# Side-chain requirements of a minibinder against Gp37

The site considered here on the Gp37 protein combines β-strands with adjoining loops and a short helical turn, and it mixes aromatic side chains with amides and charged groups. A binder must cover the nonpolar surface while leaving the polar groups access either to water or to suitable partners.

Target sequence: MSATRPILTAVRDYLAAELPAYTVELFPDDPAGYRFMAPLGAVLVGYQGSKFARPDGLGLIGQQRDVTLALTVFGRGLNHDGAALDLLDALRLAITGYRPPDCEPCHLISEQFLAEEGGAWQYQLIAQTETQQVERRPADTRSKVSSLYLRQRGQPLNPDIKPKP

Starting design, a helical minibinder of 90 residues: SERAEQRARVRRQTESLRKRSEEILAAPPSPEMRDRAFQLLLIQKAFLRLLEVMLERTPRSDREFRAVLRENRGIVRRLIGETEAYAARS

Predicted complex (target, then binder):
């Protein structure tokens, strides 16, 4: 399964269970409506996008899908970022190795300070997981499969692929 | 298509931020409005970073999506600058 929103909601729910002192939400569809109000800190789970590998064989189209997540951290501190860094540390430990539905374990890509505004400190952690995008199975696979021909890698540098005259 | 949906979503989210910026910038400065500007800056900067990461991870061959991302990144950067200037006038 390669559906996006189930992956995001699973990550949100898992992180909320692991970080019960904090608010964990999906990055809002309407960003202007968001307000950071949680007393200790908050996490926003964002979807950055996916990369799709070239198809990996003959038959049904199957591609590795690399799903990138942006986890935005907010913490309060009058003149320091200790609360935000504490949450960032906890978030890093919680997300590393978590398996969303039909996905490989999440791994980390990067983290970065974003901003401080009015005592709200903001960091972002980028994580990635992998899954598969697969062609929908047809009701009559014999007639649909006979119409499919897959080129591997796109260039004829592979000696295993013979052109037909 | 998935990519067309992503382009539309980026545009909608940017427009959401633009509208809120206009509302705040139109109001006289006050401590309440400065707090609202700070809240807007938090989410503007989070969204800017989302756009930057999308650009870093989008293949150069996907010229249409990259163009949308760069355009909206520019808009959000401008909104941030305007909102910061407003907050400083309290």
């Amino acid at each position: 399964m390669s559906a996006t929103r189930p992956i995001l909601t699973a990550v949100r729910d898992y992180l909320a269970a692991e970080l019960p002192a904090y608010t964990v939400e999906l990055f809002p569809d309407d960003p202007a409506g968001y307000r950071f109000m949680a007393p200790l800190g908050a996490v926003l789970v964002g979807y950055q996008g996916s990369k799709f590998a070239r198809p990996d064989g003959l038959g049904l189209i199957g591609q590795q899908r690399d799903v990138t997540l942006a986890l935005t951290v907010f913490g309060r501190g009058l003149n320091h970022d200790g609360a935000a860094l504490d949450l960032l540390d906890a978030l890093r430990l919680a997300i590393t190795g978590y398996r969303p539905p039909d996905c490989e374990p999440c791994h980390l890509i990067s983290e970065q300070f974003l901003a401080e505004e009015g005592g709200a400190w903001q960091y972002q952690l980028i994580a990635q997981t992998e899954t598969q995008q697969v062609e929908r199975r047809p009701a009559d696979t014999r007639s649909k499969v006979s119409s499919l021909y897959l080129r591997q890698r796109g260039q004829p540098l592979n000696p295993d692929i013979k052109p037909k005259p | 298509s998935e990519r067309a949906e992503q382009r539309a979503r980026v545009r909608r989210q940017t427009e959401s931020l633009r509208k809120r910026s206009e509302e705040i910038l139109a109001a006289p400065p006050s401590p309440e409005m400065r707090d609202r500007a700070f809240q807007l800056l938090l989410i503007q900067k989070a969204f800017l970073r989302l756009l930057e990461v999308m650009l870093e991870r989008t293949p150069r061959s996907d010229r249409e999506f990259r163009a949308v991302l760069r355009e909206n990144r520019g808009i959000v950067r401008r909104l941030i600058g305007e909102t910061e200037a407003y907050a400083a006038r309290s």

The structures are computed models, and every effect on binding is a prediction rather than a measurement. Each step compares one substitution with the working design, the best variant so far, and only improvements are carried forward.

## 1. Phenylalanine 38 to histidine

Phe38, in the binder's second helix, rests against target Glu117 and Gly118. In the model, histidine here is probably a neutral change. It keeps both contacts and hydrogen-bonds to Glu117, while binder Asp35 gains a salt bridge with target Arg35, all without evident benefit.

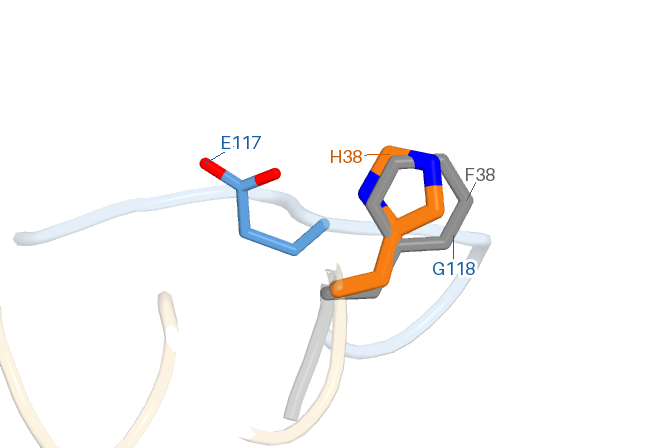
Phenylalanine 38 (gray) to histidine (orange), with target Glu117 and Gly118 in blue. Each close-up shows one of several predicted models, with close polar atoms joined by dashes; the description keeps to bonds found in a majority of the models.

## 2. Leucine 42 to arginine

Binder Leu42, in helix 2, sits among target Phe36, Phe74, Glu117 and Ala120, its backbone hydrogen-bonded to Gln122. What arginine produces is far weaker predicted binding. The variant cannot be placed reliably, so its contacts are unknown, but burying a long, charged side chain beside aromatic rings is presumably costly.

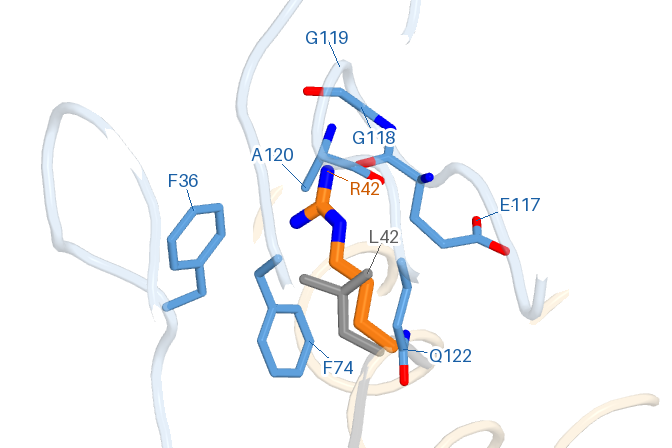
Leucine 42 to arginine, overlaid on the earlier pose, with target Phe36, Phe74 and Glu117.

## 3. Serine 16 to alanine

In helix 1, binder Ser16 hydrogen-bonds to target Asp30 and the backbone of Ala32. With alanine, the modelled interface is plausibly as stable as before. The methyl group only grazes those residues, suggesting that the lost bonds offer little advantage over bonds to water.

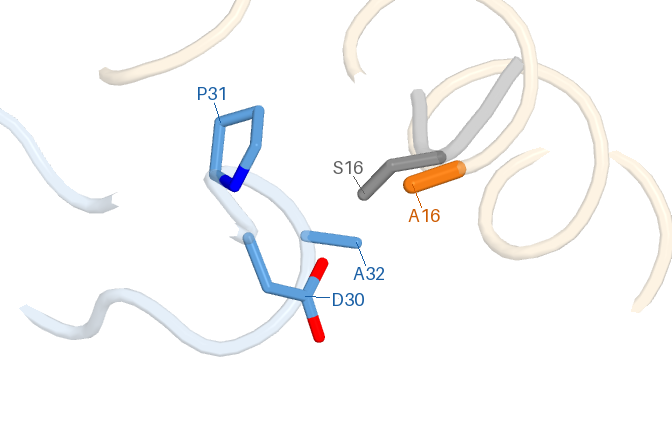
Serine 16 to alanine, beside target Asp30, Pro31 and Ala32.

## 4. Methionine 54 to glutamine

Binder Met54, late in helix 2, lies against target Gln48 and hydrogen-bonds to it through its own backbone. Predicted affinity for the glutamine variant stays about the same. The packing persists without the hydrogen bond, which therefore appears dispensable.

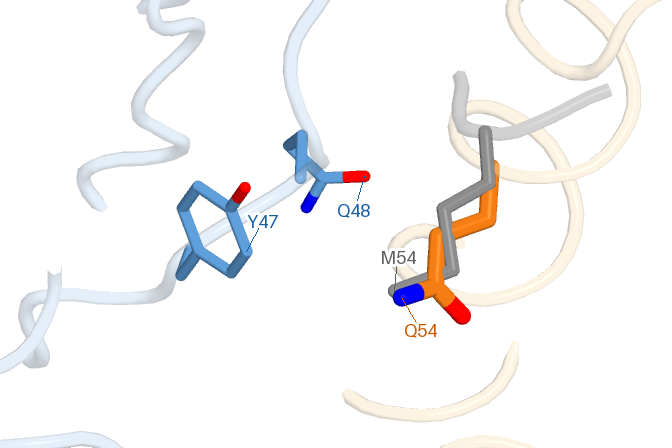
Methionine 54 to glutamine, with target Tyr47 and Gln48.

## 5. Leucine 17 to asparagine

Leu17, in the binder's first helix, covers target Pro31. The change to asparagine seems to hurt predicted binding severely. Asn17 makes only glancing contact with Pro31 and Ala32, and binder Met54 loses its backbone bond to target Gln48. A short, polar amide is probably a poor partner for the nonpolar proline ring.

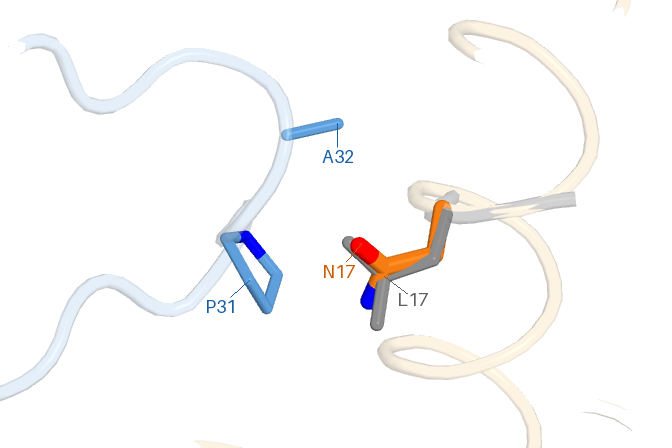
Leucine 17 to asparagine, near target Pro31 and Ala32.

## 6. Methionine 54 to asparagine

Asparagine is evaluated next in place of binder Met54, the neighbour of target Gln48, and the result is predicted to bind about as tightly as the working design. Asn54 keeps the existing contacts and adds a hydrogen bond to the Gln48 backbone, while binder Glu2 gains one to target Tyr47. Their value may be offset by the cost of shedding water.

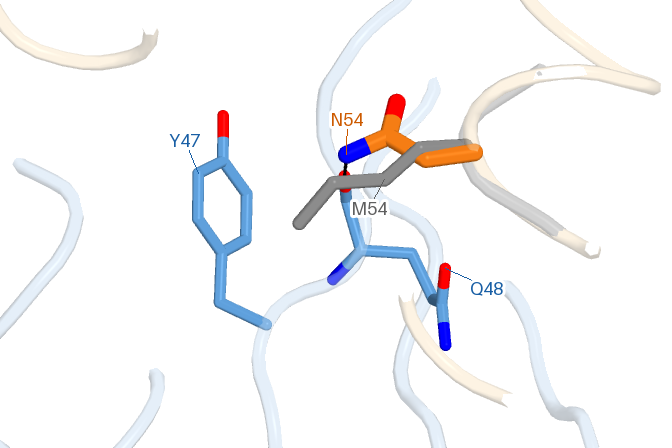
Methionine 54 to asparagine, with target Tyr47 and Gln48.

## 7. Lysine 45 to isoleucine

Binder Lys45, midway along helix 2, touches target Ala115 and forms a salt bridge with Glu117. Isoleucine is computed to be a roughly neutral change. It retains Ala115 but gives up the bridge, and binder Leu42 loses contact with Glu117, as does Met54 its bond to target Gln48. The charge pair appears inessential.

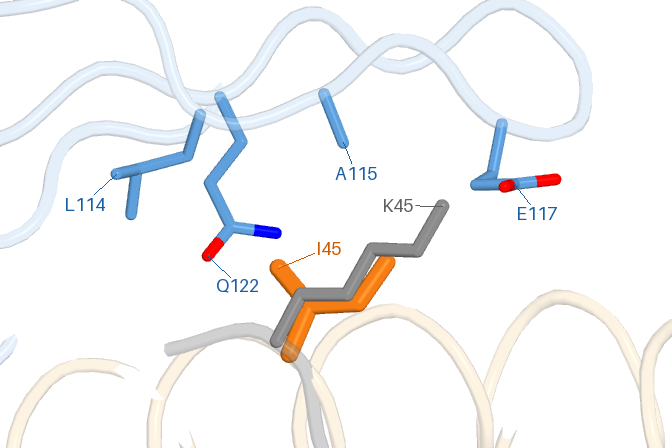
Lysine 45 to isoleucine, beside target Ala115 and Glu117.

## 8. Phenylalanine 38 to arginine

Arginine replaces the binder ring that meets target Glu117 and Gly118. What this produces is essentially unaltered predicted binding. Arg38 scarcely reaches either residue, so packing here probably matters little. Elsewhere, binder Glu2 hydrogen-bonds to target Tyr47, while target Arg35 loses contact with binder Gln39 and lies close to the like charge of binder Arg20.

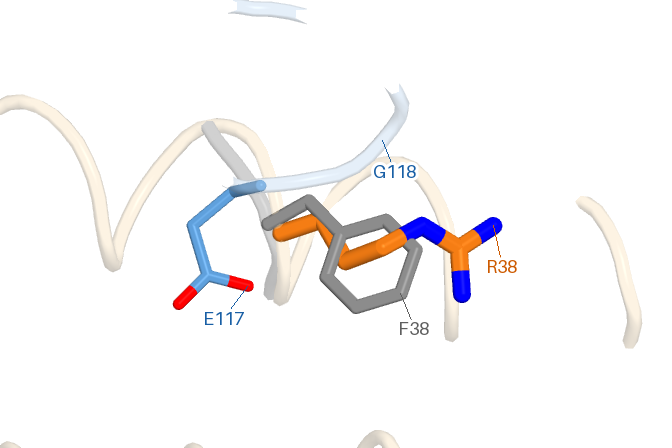
Phenylalanine 38 to arginine, near target Glu117 and Gly118.

## 9. Isoleucine 43 to phenylalanine

Binder Ile43, in helix 2, nestles among target Phe27, Pro28, Pro31 and Tyr34. With phenylalanine, the interface is predicted to be far less stable. No dependable bound arrangement emerges; a reasonable inference is that the larger, rigid ring does not fit this space.

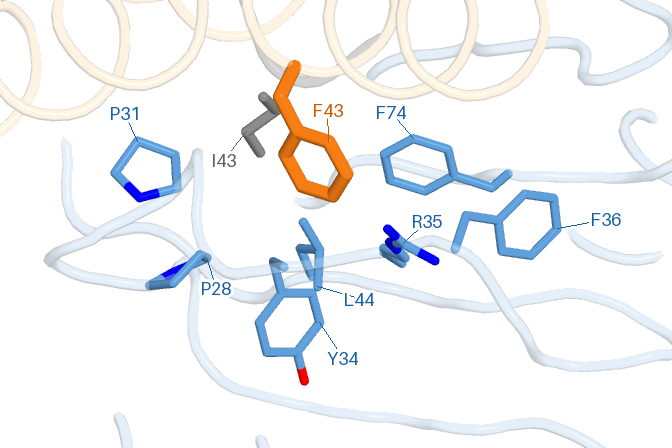
Isoleucine 43 to phenylalanine, with target Pro28, Pro31, Tyr34 and Phe36.

## 10. Arginine 49 to glutamine

From helix 2, binder Arg49 hydrogen-bonds to target Gln112 and lies across Leu114 and Gln124. Predicted affinity for the glutamine variant is little changed. Gln49 preserves the packing without the bond, suggesting that neither that bond nor the charge is required.

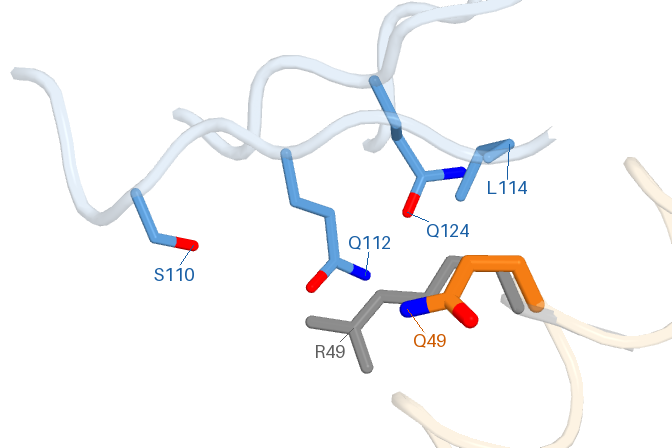
Arginine 49 to glutamine, beside target Gln112, Leu114 and Gln124.

## 11. Leucine 42 to phenylalanine

Phenylalanine takes the place of binder Leu42 among target Phe36, Phe74, Glu117 and Ala120. The change seems to harm modelled binding greatly. The ring contacts Phe36, Phe74, Ala120 and Gln122, and binder Ala46 reaches target Phe27. However, binder Gln39 loses its packing and hydrogen bond with Phe36, and binder Ile43 loses target Pro28. The added bulk probably displaces these neighbours.

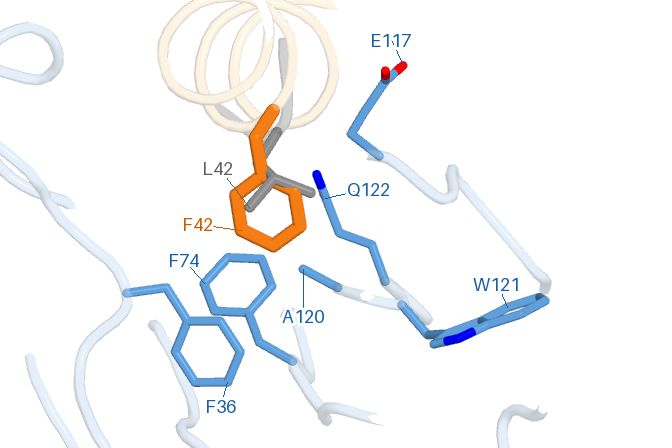
Leucine 42 to phenylalanine, among target Phe36, Phe74, Ala120 and Gln122.

## 12. Arginine 36 to glutamate

Binder Arg36, early in helix 2, has no persistent target contact. With glutamate under evaluation, the result is predicted to be a tighter binder than the working design. Glu36 forms a salt bridge with target Arg35. Complementary charge plausibly outweighs the changes at binder Arg20, which nears Arg35 and loses its bond to the target Ala32 backbone. Glu36 is carried forward.

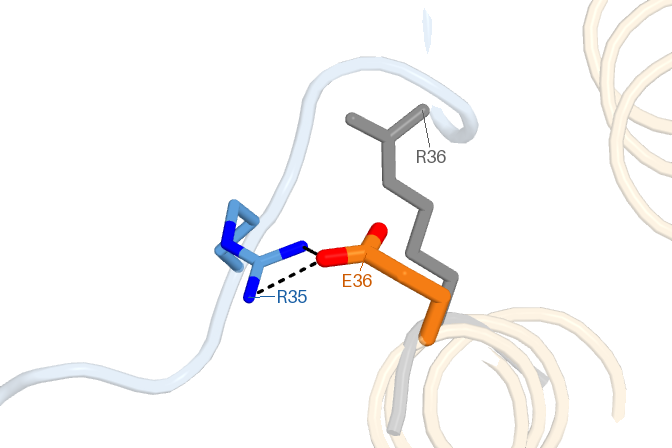
Arginine 36 to glutamate, with target Arg35.

## 13. Arginine 57 to isoleucine

At the far end of helix 2, binder Arg57 touches and hydrogen-bonds to target Thr68, but lies near the positive Lys51. By prediction, the isoleucine variant is probably a better binder. Ile57 settles against target Gln48 and Gly49; binder Leu50 gains a backbone bond to Gln48, while binder Gln13 loses contact with target Asp29. Relieved repulsion and compact packing may both contribute. Ile57 joins the working design.

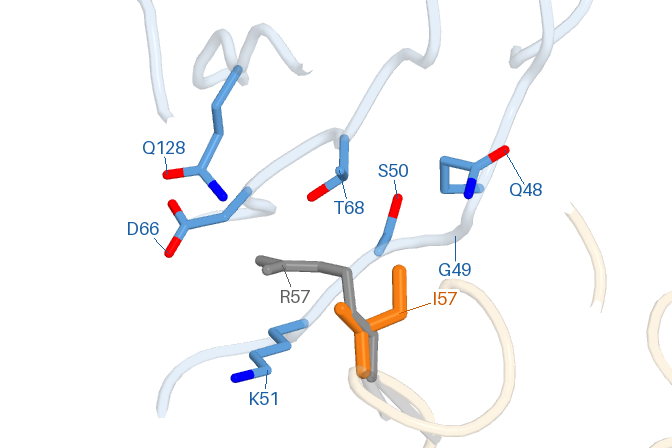
Arginine 57 to isoleucine, near target Gln48, Gly49, Lys51 and Thr68.

## 14. Leucine 42 to isoleucine

Binder Leu42, still surrounded by target Phe36, Phe74, Glu117 and Ala120, is exchanged for its isomer. This produces much the same predicted binding. Ile42 keeps every contact except Phe36, and binder Lys45 picks up target Ala115. Given the arginine and phenylalanine results, the pocket seems to require moderate size and aliphatic character.

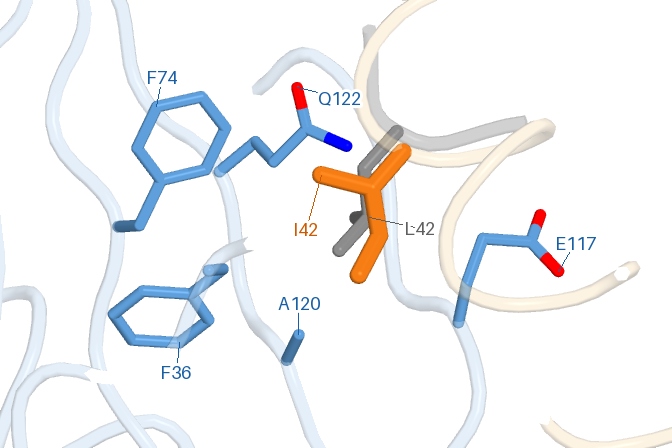
Leucine 42 to isoleucine, among target Phe36, Phe74, Glu117 and Ala120.

## 15. Lysine 45 to arginine

In the working design, Lys45 holds only its salt bridge with target Glu117. With arginine, the computed interface is plausibly as stable as before. Arg45 keeps the bridge and leans on target Ala115 and Glu117; binder Val53 gains target Ile126, while binder Phe38 loses Glu117. As with isoleucine, the position appears permissive.

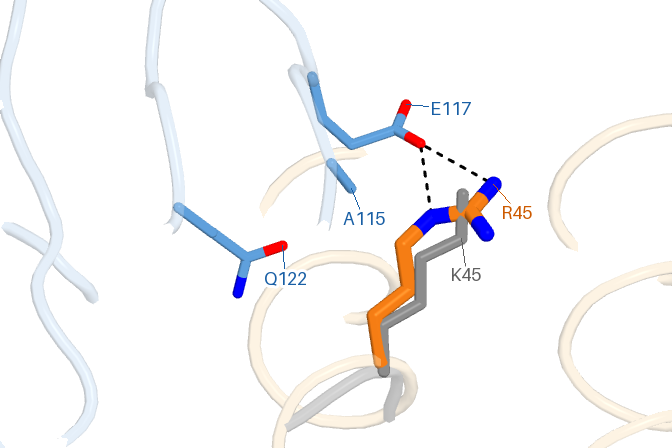
Lysine 45 to arginine, beside target Ala115, Glu117 and Gln122.

## 16. Phenylalanine 38 to tyrosine

This substitution adds a hydroxyl to the binder ring beside target Glu117 and Gly118. Predicted affinity stays roughly level. Tyr38 makes the same contacts, and its hydroxyl apparently finds no partner on the target.

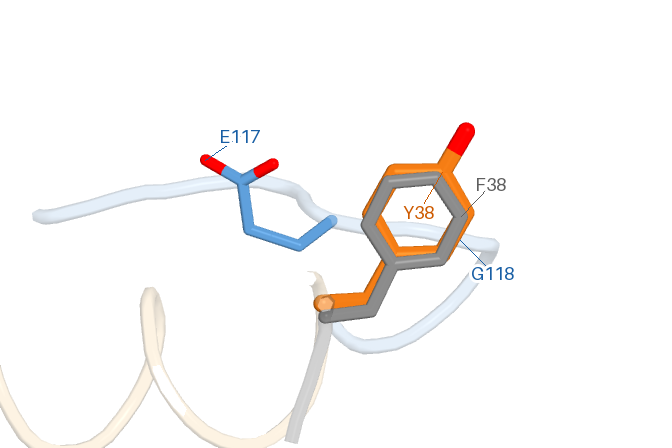
Phenylalanine 38 to tyrosine, with target Glu117 and Gly118.

## 17. Leucine 50 to glutamine

Binder Leu50, in helix 2, touches target Phe27 and Gln48, its backbone bonded to the latter. The change to glutamine seems to help predicted binding. Gln50 keeps both packing contacts and now hydrogen-bonds to Gln48 through its side chain, while binder Lys45 and Arg49 gain packing against target Ala115 and Gln112, respectively. An amide on a nonpolar stem probably suits this mixed surface. Gln50 is retained.

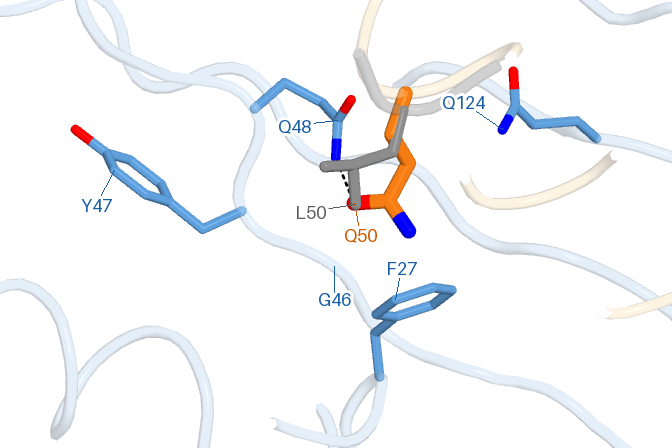
Leucine 50 to glutamine, near target Phe27, Gln48 and Gln124.

## 18. Alanine 27 to methionine

Binder Ala27 lies in a loop without lasting target contact. Methionine is evaluated here, and the variant is expected to bind about as tightly as the working design. Although binder Ser16 gains contact with target Pro31, Met27 stays unengaged, probably too distant to matter.

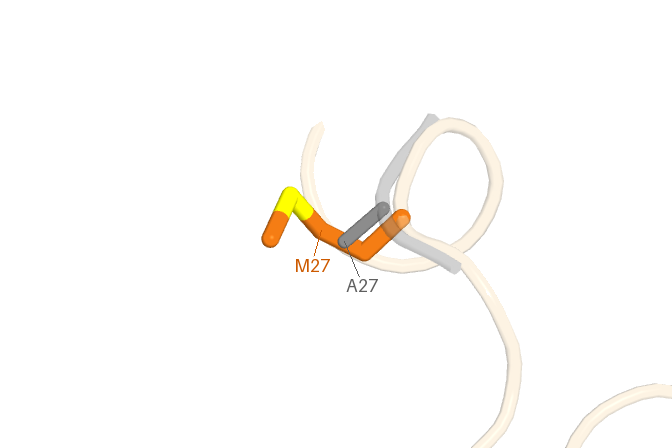
Alanine 27 to methionine, with no target residue near enough to draw.

## What the predictions favor at this site

The best design combines arginine 36 to glutamate, arginine 57 to isoleucine and leucine 50 to glutamine. It is predicted to bind far better than the starting design, and its interface is modelled with confidence.

Final sequence: SERAEQRARVRRQTESLRKRSEEILAAPPSPEMRDEAFQLLLIQKAFLRQLEVMLEITPRSDREFRAVLRENRGIVRRLIGETEAYAARS

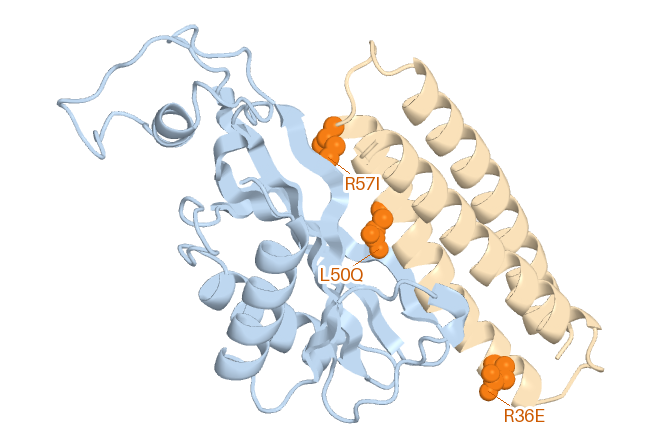
The final complex, with the target pale blue, the binder pale orange and side chains that differ from the start as orange spheres.

The predictions favor a closely fitted nonpolar centre at binder positions 17, 42 and 43: leucine at 17 over target Pro31, leucine or isoleucine at 42 beside target Phe74 and Ala120, and isoleucine at 43 against target Phe27, Pro31 and Tyr34. They strongly disfavor a short amide at 17, arginine at 42, and the bulk of phenylalanine at 42 or 43.

Around this centre, they favor side chains matched to the local chemistry: an acid at 36 facing target Arg35, glutamine at 50 to pair with target Gln48, and a compact hydrophobe at 57. Arginine is best avoided at 36 and 57, where the nearby target surface is already positive. Binder positions 16, 27, 38, 45, 49 and 54 tolerate the substitutions tried, and an extra hydrogen bond at 38 or 54 does not by itself raise predicted affinity.